User: What is the target?

Model: It is a bacterial type III pantothenate kinase, an enzyme of coenzyme A synthesis.

User: The binder is a 79-residue minibinder. Where does it sit, given these sequences?

Target: MKYRNPLEVGADRIANSIAATHQFPDTPLIIIDFGTATTFCVLDARKNYLGGAILPGLRLSMETLSNNTAKLPPVDLVRMNEVVGRSTVESIQSGLYYGALGAAREIVTRIKQGILANQNPLVLATGGFAPLFQKENLYDHLLSDLVLHGVRIAMSMQKGKLTN

Starting binder: MNELRRHFLDFFDSAERELDDEELRDDRRWRRFARRMRRAIDDARREIRRNGEGRFDLGDFDRYESEKLDAVRDFFAER

Backbone model:
Amino acid sequence: MKYRNPLEVGADRIANSIAATHQFPDTPLIIIDFGTATTFCVLDARKNYLGGAILPGLRLSMETLSNNTAKLPPVDLVRMNEVVGRSTVESIQSGLYYGALGAAREIVTRIKQGILANQNPLVLATGGFAPLFQKENLYDHLLSDLVLHGVRIAMSMQKGKLTN
Amino acid sequence: MNELRRHFLDFFDSAERELDDEELRDDRRWRRFARRMRRAIDDARREIRRNGEGRFDLGDFDRYESEKLDAVRDFFAER
Repeated sequence: MKYRNPLEVGADRIANSIAATHQFPDTPLIIIDFGTATTFCVLDARKNYLGGAILPGLRLSMETLSNNTAKLPPVDLVRMNEVVGRSTVESIQSGLYYGALGAAREIVTRIKQGILANQNPLVLATGGFAPLFQKENLYDHLLSDLVLHGVRIAMSMQKGKLTN
Repeated sequence: MNELRRHFLDFFDSAERELDDEELRDDRRWRRFARRMRRAIDDARREIRRNGEGRFDLGDFDRYESEKLDAVRDFFAER
């Protein structure tokens, strides 16, 4: 099934999809972009964009706590080893880290069990915060700024064929 | 703190390498896009270095992402 209105797909999500399908042809893909928003893009093995999910990004999530609660300081975003924080700072850090990880894991699991069931998709991560989760077995490949790669590929296609 | 800072510096190094394409470097449309992105990368690096050993200001990354989205949107809107 394809996205209901393809014109609604943002340019960054299009660029990510171009790059991902070029690098991993003929395989279903889940692209997690840990940027200003955390986005999930779902593609089948035939390069059809099936849809996705959008969450607030990590900075926005941290900023929401510090800006909208009088007693919660801004914190550094760090990988955590323990879920139960032992200070206000650690409690915020834990919630941000494991909350984002848990949401991403749940979304990926539901995609793998639903629209991509029995298709063994590759999970790709990109965006500046992606390395934060590299020890969590969340994704199969860490790809740097995939959006820029997608623009470069798109430009090459428009100037001529990418054949040969 | 310093781990995340290093991750972003590596991220920007990789992004800058992506812009360095010999086959596209003379194309006017690509040059415009690449110039915008290099400026955004340089701005983000300067802010990261200015903050030094202090807390990493994630707003600098969001400015980069916003400029990237604008540049990408403009690229796909061109004929």

Model: Its three helices cover a target helix running from V147 to K159 and the nearby loops around T36, L77, G128 and D145. All structures and binding outcomes here come from computation, not experiment. Each step puts mutations into the incumbent, the best binder so far.

User: Should I expect L24→M + F61→V + F75→K to leave binding intact, or change it?

Model: Expect a large change for the worse, with no reliable pose. In the incumbent, binder L24 and F75 flank target M155, while binder F61 lies against target G35, G128 and F129. Valine shortens that reach and lysine brings charge to a greasy patch, but either explanation is only an inference.

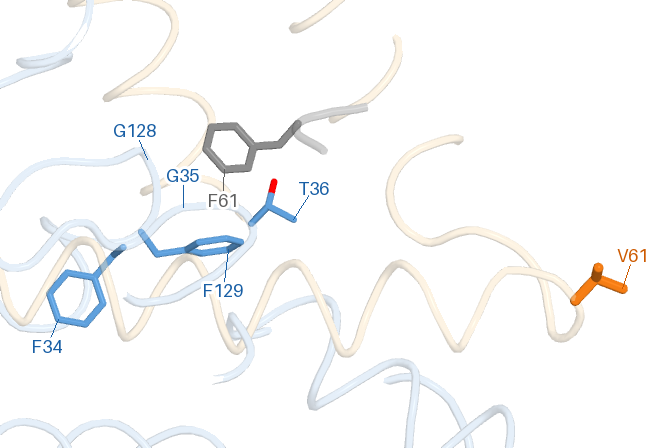
F61→V is overlaid on the incumbent's pose near target G35, G128 and F129, with the old side chain gray, the new one orange and target residues blue. Dashes in these pictures mark polar contacts in a single prediction; the discussion ignores those that don't recur across predictions.

User: Describe the change in predicted affinity from H7→Y + L58→Q + F75→M.

Model: Predicted affinity falls. Binder Y7 still meets target P131, and M75 keeps target V151 and M155. Q58, in the third helix, gives up target R59 and hydrogen-bonds to the backbone of target L77. Binder F11 also leaves target G127 and G128, so the new bond may not repay the lost packing.

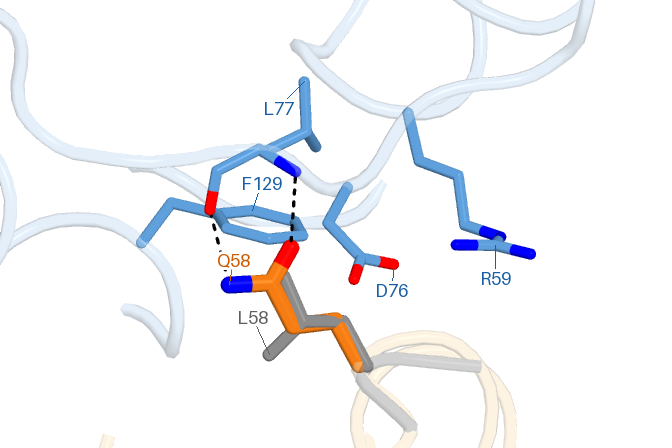
L58→Q is shown near target R59, L77 and F129, with the old binder overlaid on the new pose.

User: Does F61→L + F75→Q + F76→Y make this a better binder?

Model: No, a far worse one by prediction, with no dependable placement. All three positions are in the third helix, where binder F76 had rested on target A11, A15, I18 and A154. As in the first step, the rings at binder 61 and 75 go together, so their roles cannot be separated.

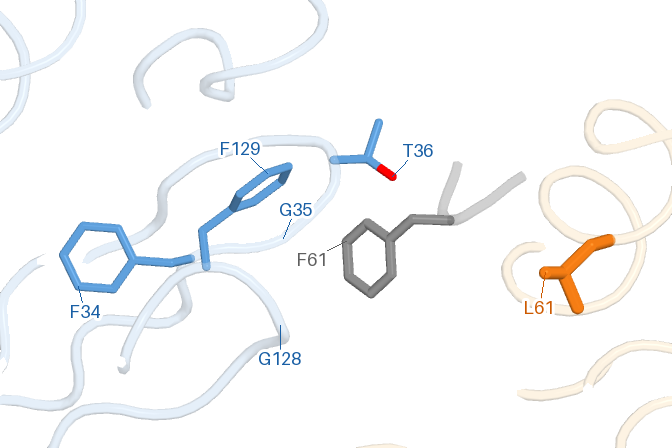
F61→L is overlaid on the incumbent's pose near target G35, G128 and F129.

User: If the D27→I + R29→Y variant were made, would it lose grip?

Model: Yes, its modelled grip would loosen sharply, leaving no trustworthy pose. Around the start of the second helix, binder D27 had a salt bridge to target K159, and binder R29 a hydrogen bond to target Q158. Uncharged, bulky replacements plausibly suit this polar edge poorly.

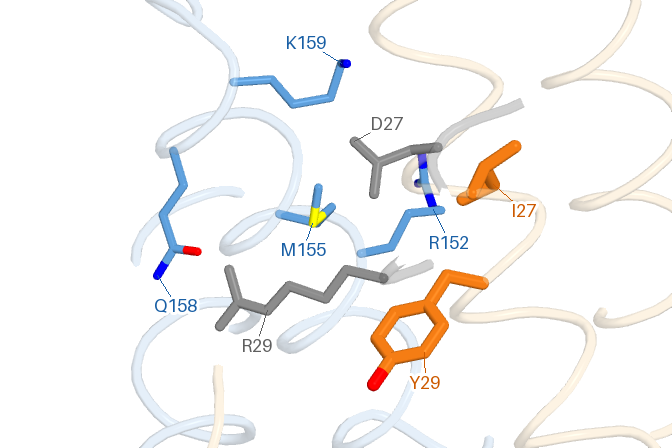
D27→I + R29→Y is overlaid on the incumbent's pose near target M155, Q158 and K159.

User: What should I expect from F11→Y + F33→Y?

Model: Expect binding to stay about the same, so the incumbent remains. Binder Y11 keeps the ring against target G127, G128, S144 and D145 and adds a hydrogen bond to D145. Binder Y33 holds target V151 but loses L148. The gain and loss may cancel, or both may be minor.

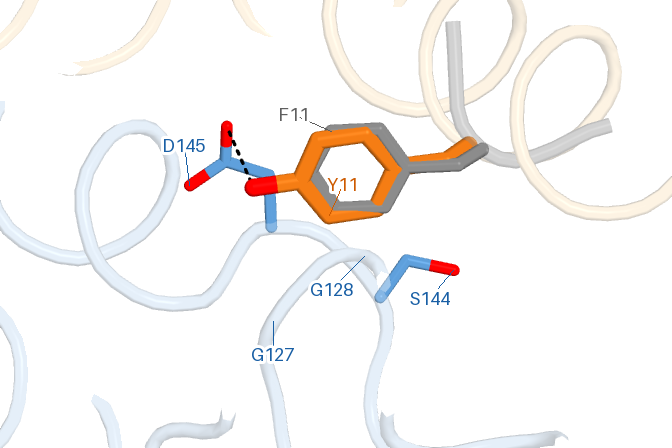
F11→Y is shown with target G127, G128, S144 and D145.

User: How does predicted affinity respond to L58→P + K68→R?

Model: It rises, and both mutations enter the incumbent. Binder P58 keeps target R59 and F129 while releasing L77. Binder R68 retains lysine's salt bridge to target D145 and its packing on V147 and L148. Proline may steady the start of the third helix, and arginine pairs well with a carboxylate, but the contacts do not reveal which matters.

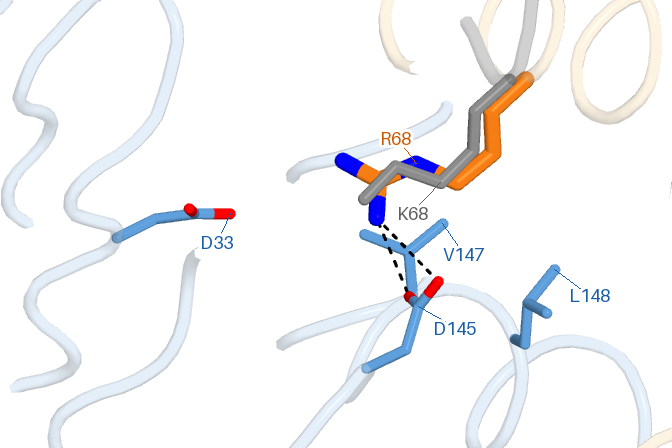
K68→R is shown with target D33, D145, V147 and L148.

User: Is the binder better with L4→F + P58→A + L69→Q?

Model: No, it is predicted to be worse. Binder F4 adds target L77 to its contacts with F129 and L132. A58 keeps proline's partners, and Q69 still touches target D12. These contacts do not explain the decline, though losing proline's rigidity could contribute.

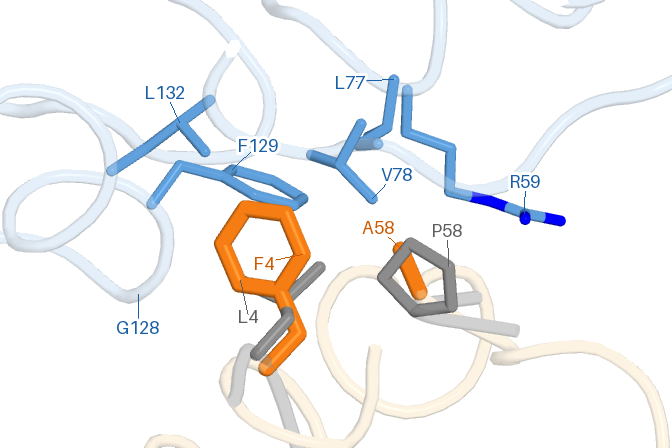
L4→F + P58→A is shown with target R59, L77, F129 and L132.

User: Would E3→I + D27→E loosen its grip?

Model: No, the computed grip stays about level, and neither mutation is kept. Binder position 3 has no lasting target contact either way. In this incumbent, binder D27 touches only target M155, and the longer glutamate regains the salt bridge to target K159. Such a bridge may be worth little where water competes.

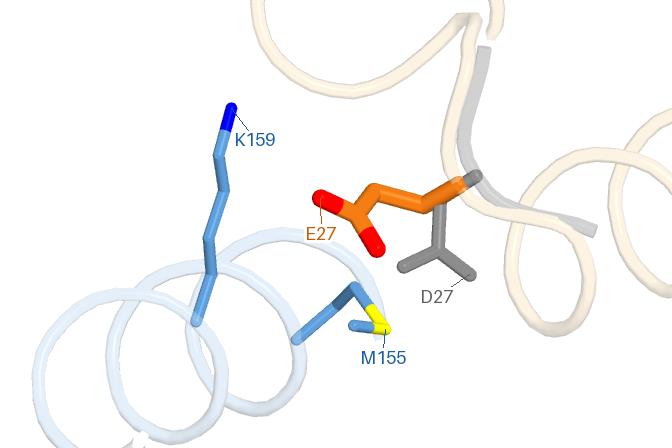
D27→E is shown with target M155 and K159.

User: Should I expect A15→V + G59→P to change binding?

Model: Yes, expect it to be much worse. Binder position 15, in the first helix, shifts from target D145 to L148, while P59 leans on target R59, which glycine only grazed. Binder F11 loses target G127 and G128, and binder S14 loses its hydrogen bond to target S144. Branched valine may be displacing the first helix, though proline could also be responsible.

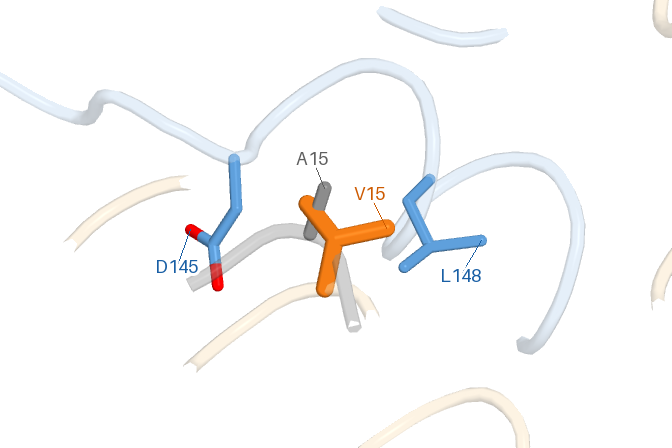
A15→V is shown with target D145 and L148.

User: Describe what P58→L + F61→G does to predicted affinity.

Model: It falls steeply. Binder L58 touches target F129 but not R59. Binder G61 has no ring to lay on target G128 and merely brushes T36. Leucine at 58 was tolerated in the starting design, which casts suspicion on glycine, a residue that leaves a gap and favors helices poorly.

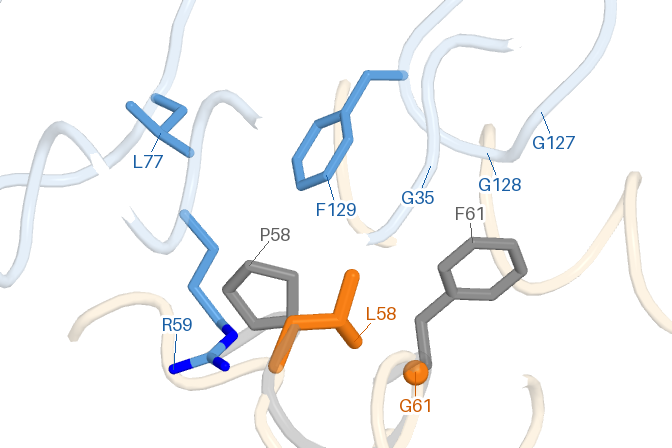
P58→L + F61→G is shown with target G35, R59, G128 and F129.

User: Does F8→H + F33→E improve the binder?

Model: No, the prediction is far worse. Binder H8 hydrogen-bonds to the backbone of target G128 but loses F129. Binder E33 drops out of contact, where phenylalanine covered target L148 and V151. Both mutations put polar groups in place of hydrophobic packing, a likely cost.

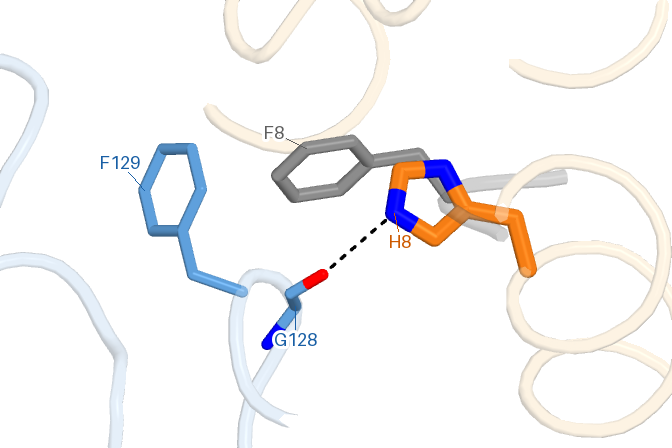
F8→H is shown with target G128 and F129.

User: Would an H7→R + F11→I + R73→M variant lose grip?

Model: Yes, its predicted grip would be far looser. Binder R7 keeps target P131, and M73 settles against target A11. However, binder I11 hardly reaches target G128 and loses G127, S144 and D145. Since tyrosine preserved those contacts, this glycine-lined surface probably suits a flat ring.

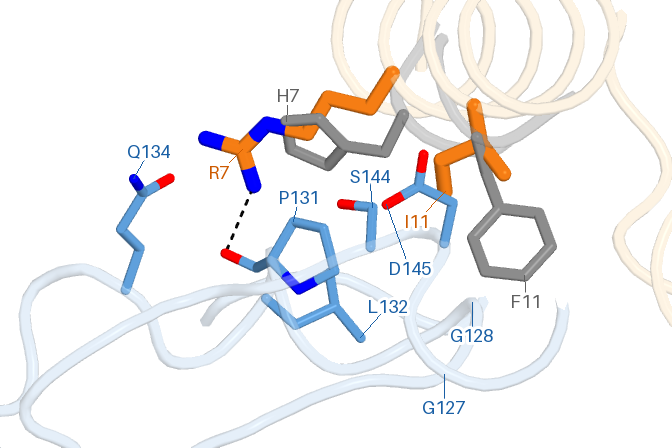
H7→R + F11→I is shown with target G127, G128, P131, S144 and D145.

User: Should I expect A15→V + P58→F to leave binding intact?

Model: No, expect a large drop. Binder F58 adds target L77 to R59 and F129. Yet V15 again moves to target L148, binder F11 again leaves the target's glycines, and binder E18 again approaches the like-charged target D145. This recurrence implicates valine, although it never appears alone.

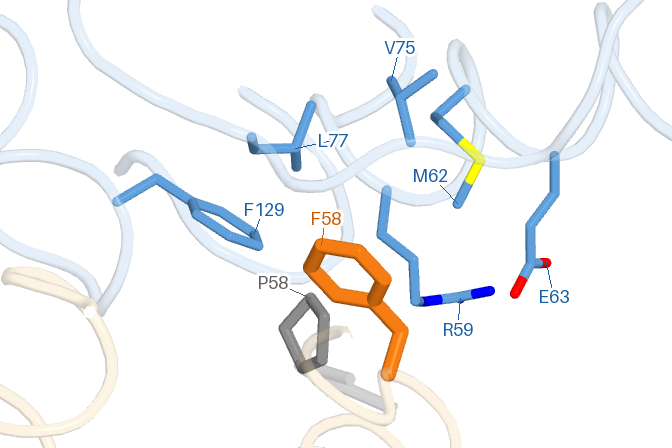
P58→F is shown with target R59, L77 and F129.

User: What happens to predicted affinity with D21→T + Y64→W?

Model: It falls. Binder T21, in a loop, still touches target R152 but cannot form aspartate's salt bridge. Binder W64 lies on target L148, giving up tyrosine's hydrogen bond to D145. The added hydrophobic contact apparently does not compensate for the lost polar pairings.

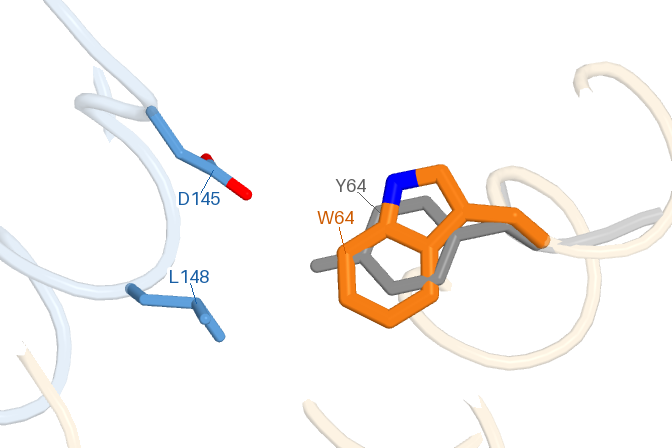
Y64→W is shown with target D145 and L148.

User: Does A15→S + D60→A + F61→Y make it a better binder?

Model: Yes, the predictions say so, and all three mutations are kept. Binder S15 stays against target D145 and now hydrogen-bonds to it. Binder Y61 extends its packing from target G128 to G35 and G127, and hydrogen-bonds to the G128 backbone. Position 60 has no stable target contact before or after. Adding hydroxyls without greatly changing shape plausibly helps, but no single mutation can take the credit.

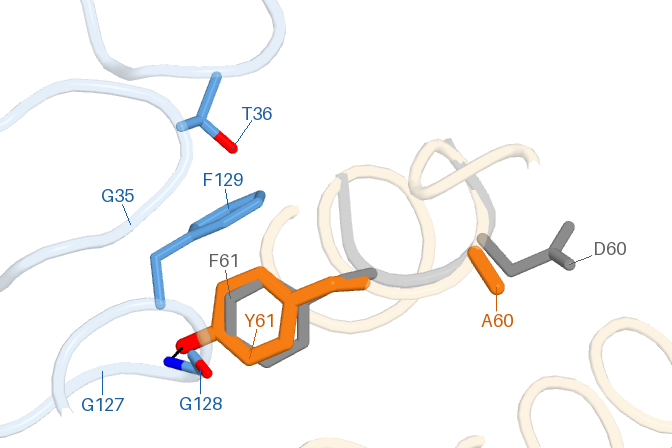
D60→A + F61→Y is shown with target G35, T36, G127, G128 and F129.

User: Which design is best overall?

Model: That last one, predicted to bind far better than the start, with a confidently modelled interface. It carries A15→S + L58→P + D60→A + F61→Y + K68→R.

Final binder: MNELRRHFLDFFDSSERELDDEELRDDRRWRRFARRMRRAIDDARREIRRNGEGRFDPGAYDRYESERLDAVRDFFAER

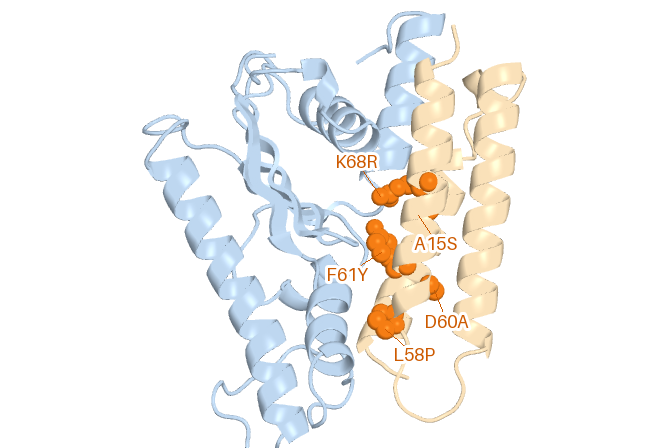
The final complex shows the target in pale blue and the binder in pale orange, with side chains that differ from the start as orange spheres.

User: What does this target want from a binder?

Model: The predictions favor aromatic rings at binder 8, 11 and 61 against the target's G127–F129 loop, with tyrosine at 61 and proline at 58. Around target D145, they favor small serine at binder 15, tyrosine at 64 and arginine at 68. Along the target's L148–M155 face, the best design keeps large hydrophobic side chains at binder 30, 33 and 75. At the edge, binder E18 and D21 pair with target R152, and binder R29 with target Q158.

Most of this evidence comes from combined mutations. With that caveat, the predictions argue against valine at binder 15, nonaromatic residues at 11 or 61, charge at 33 or 75, and trading established polar pairs for hydrophobic bulk.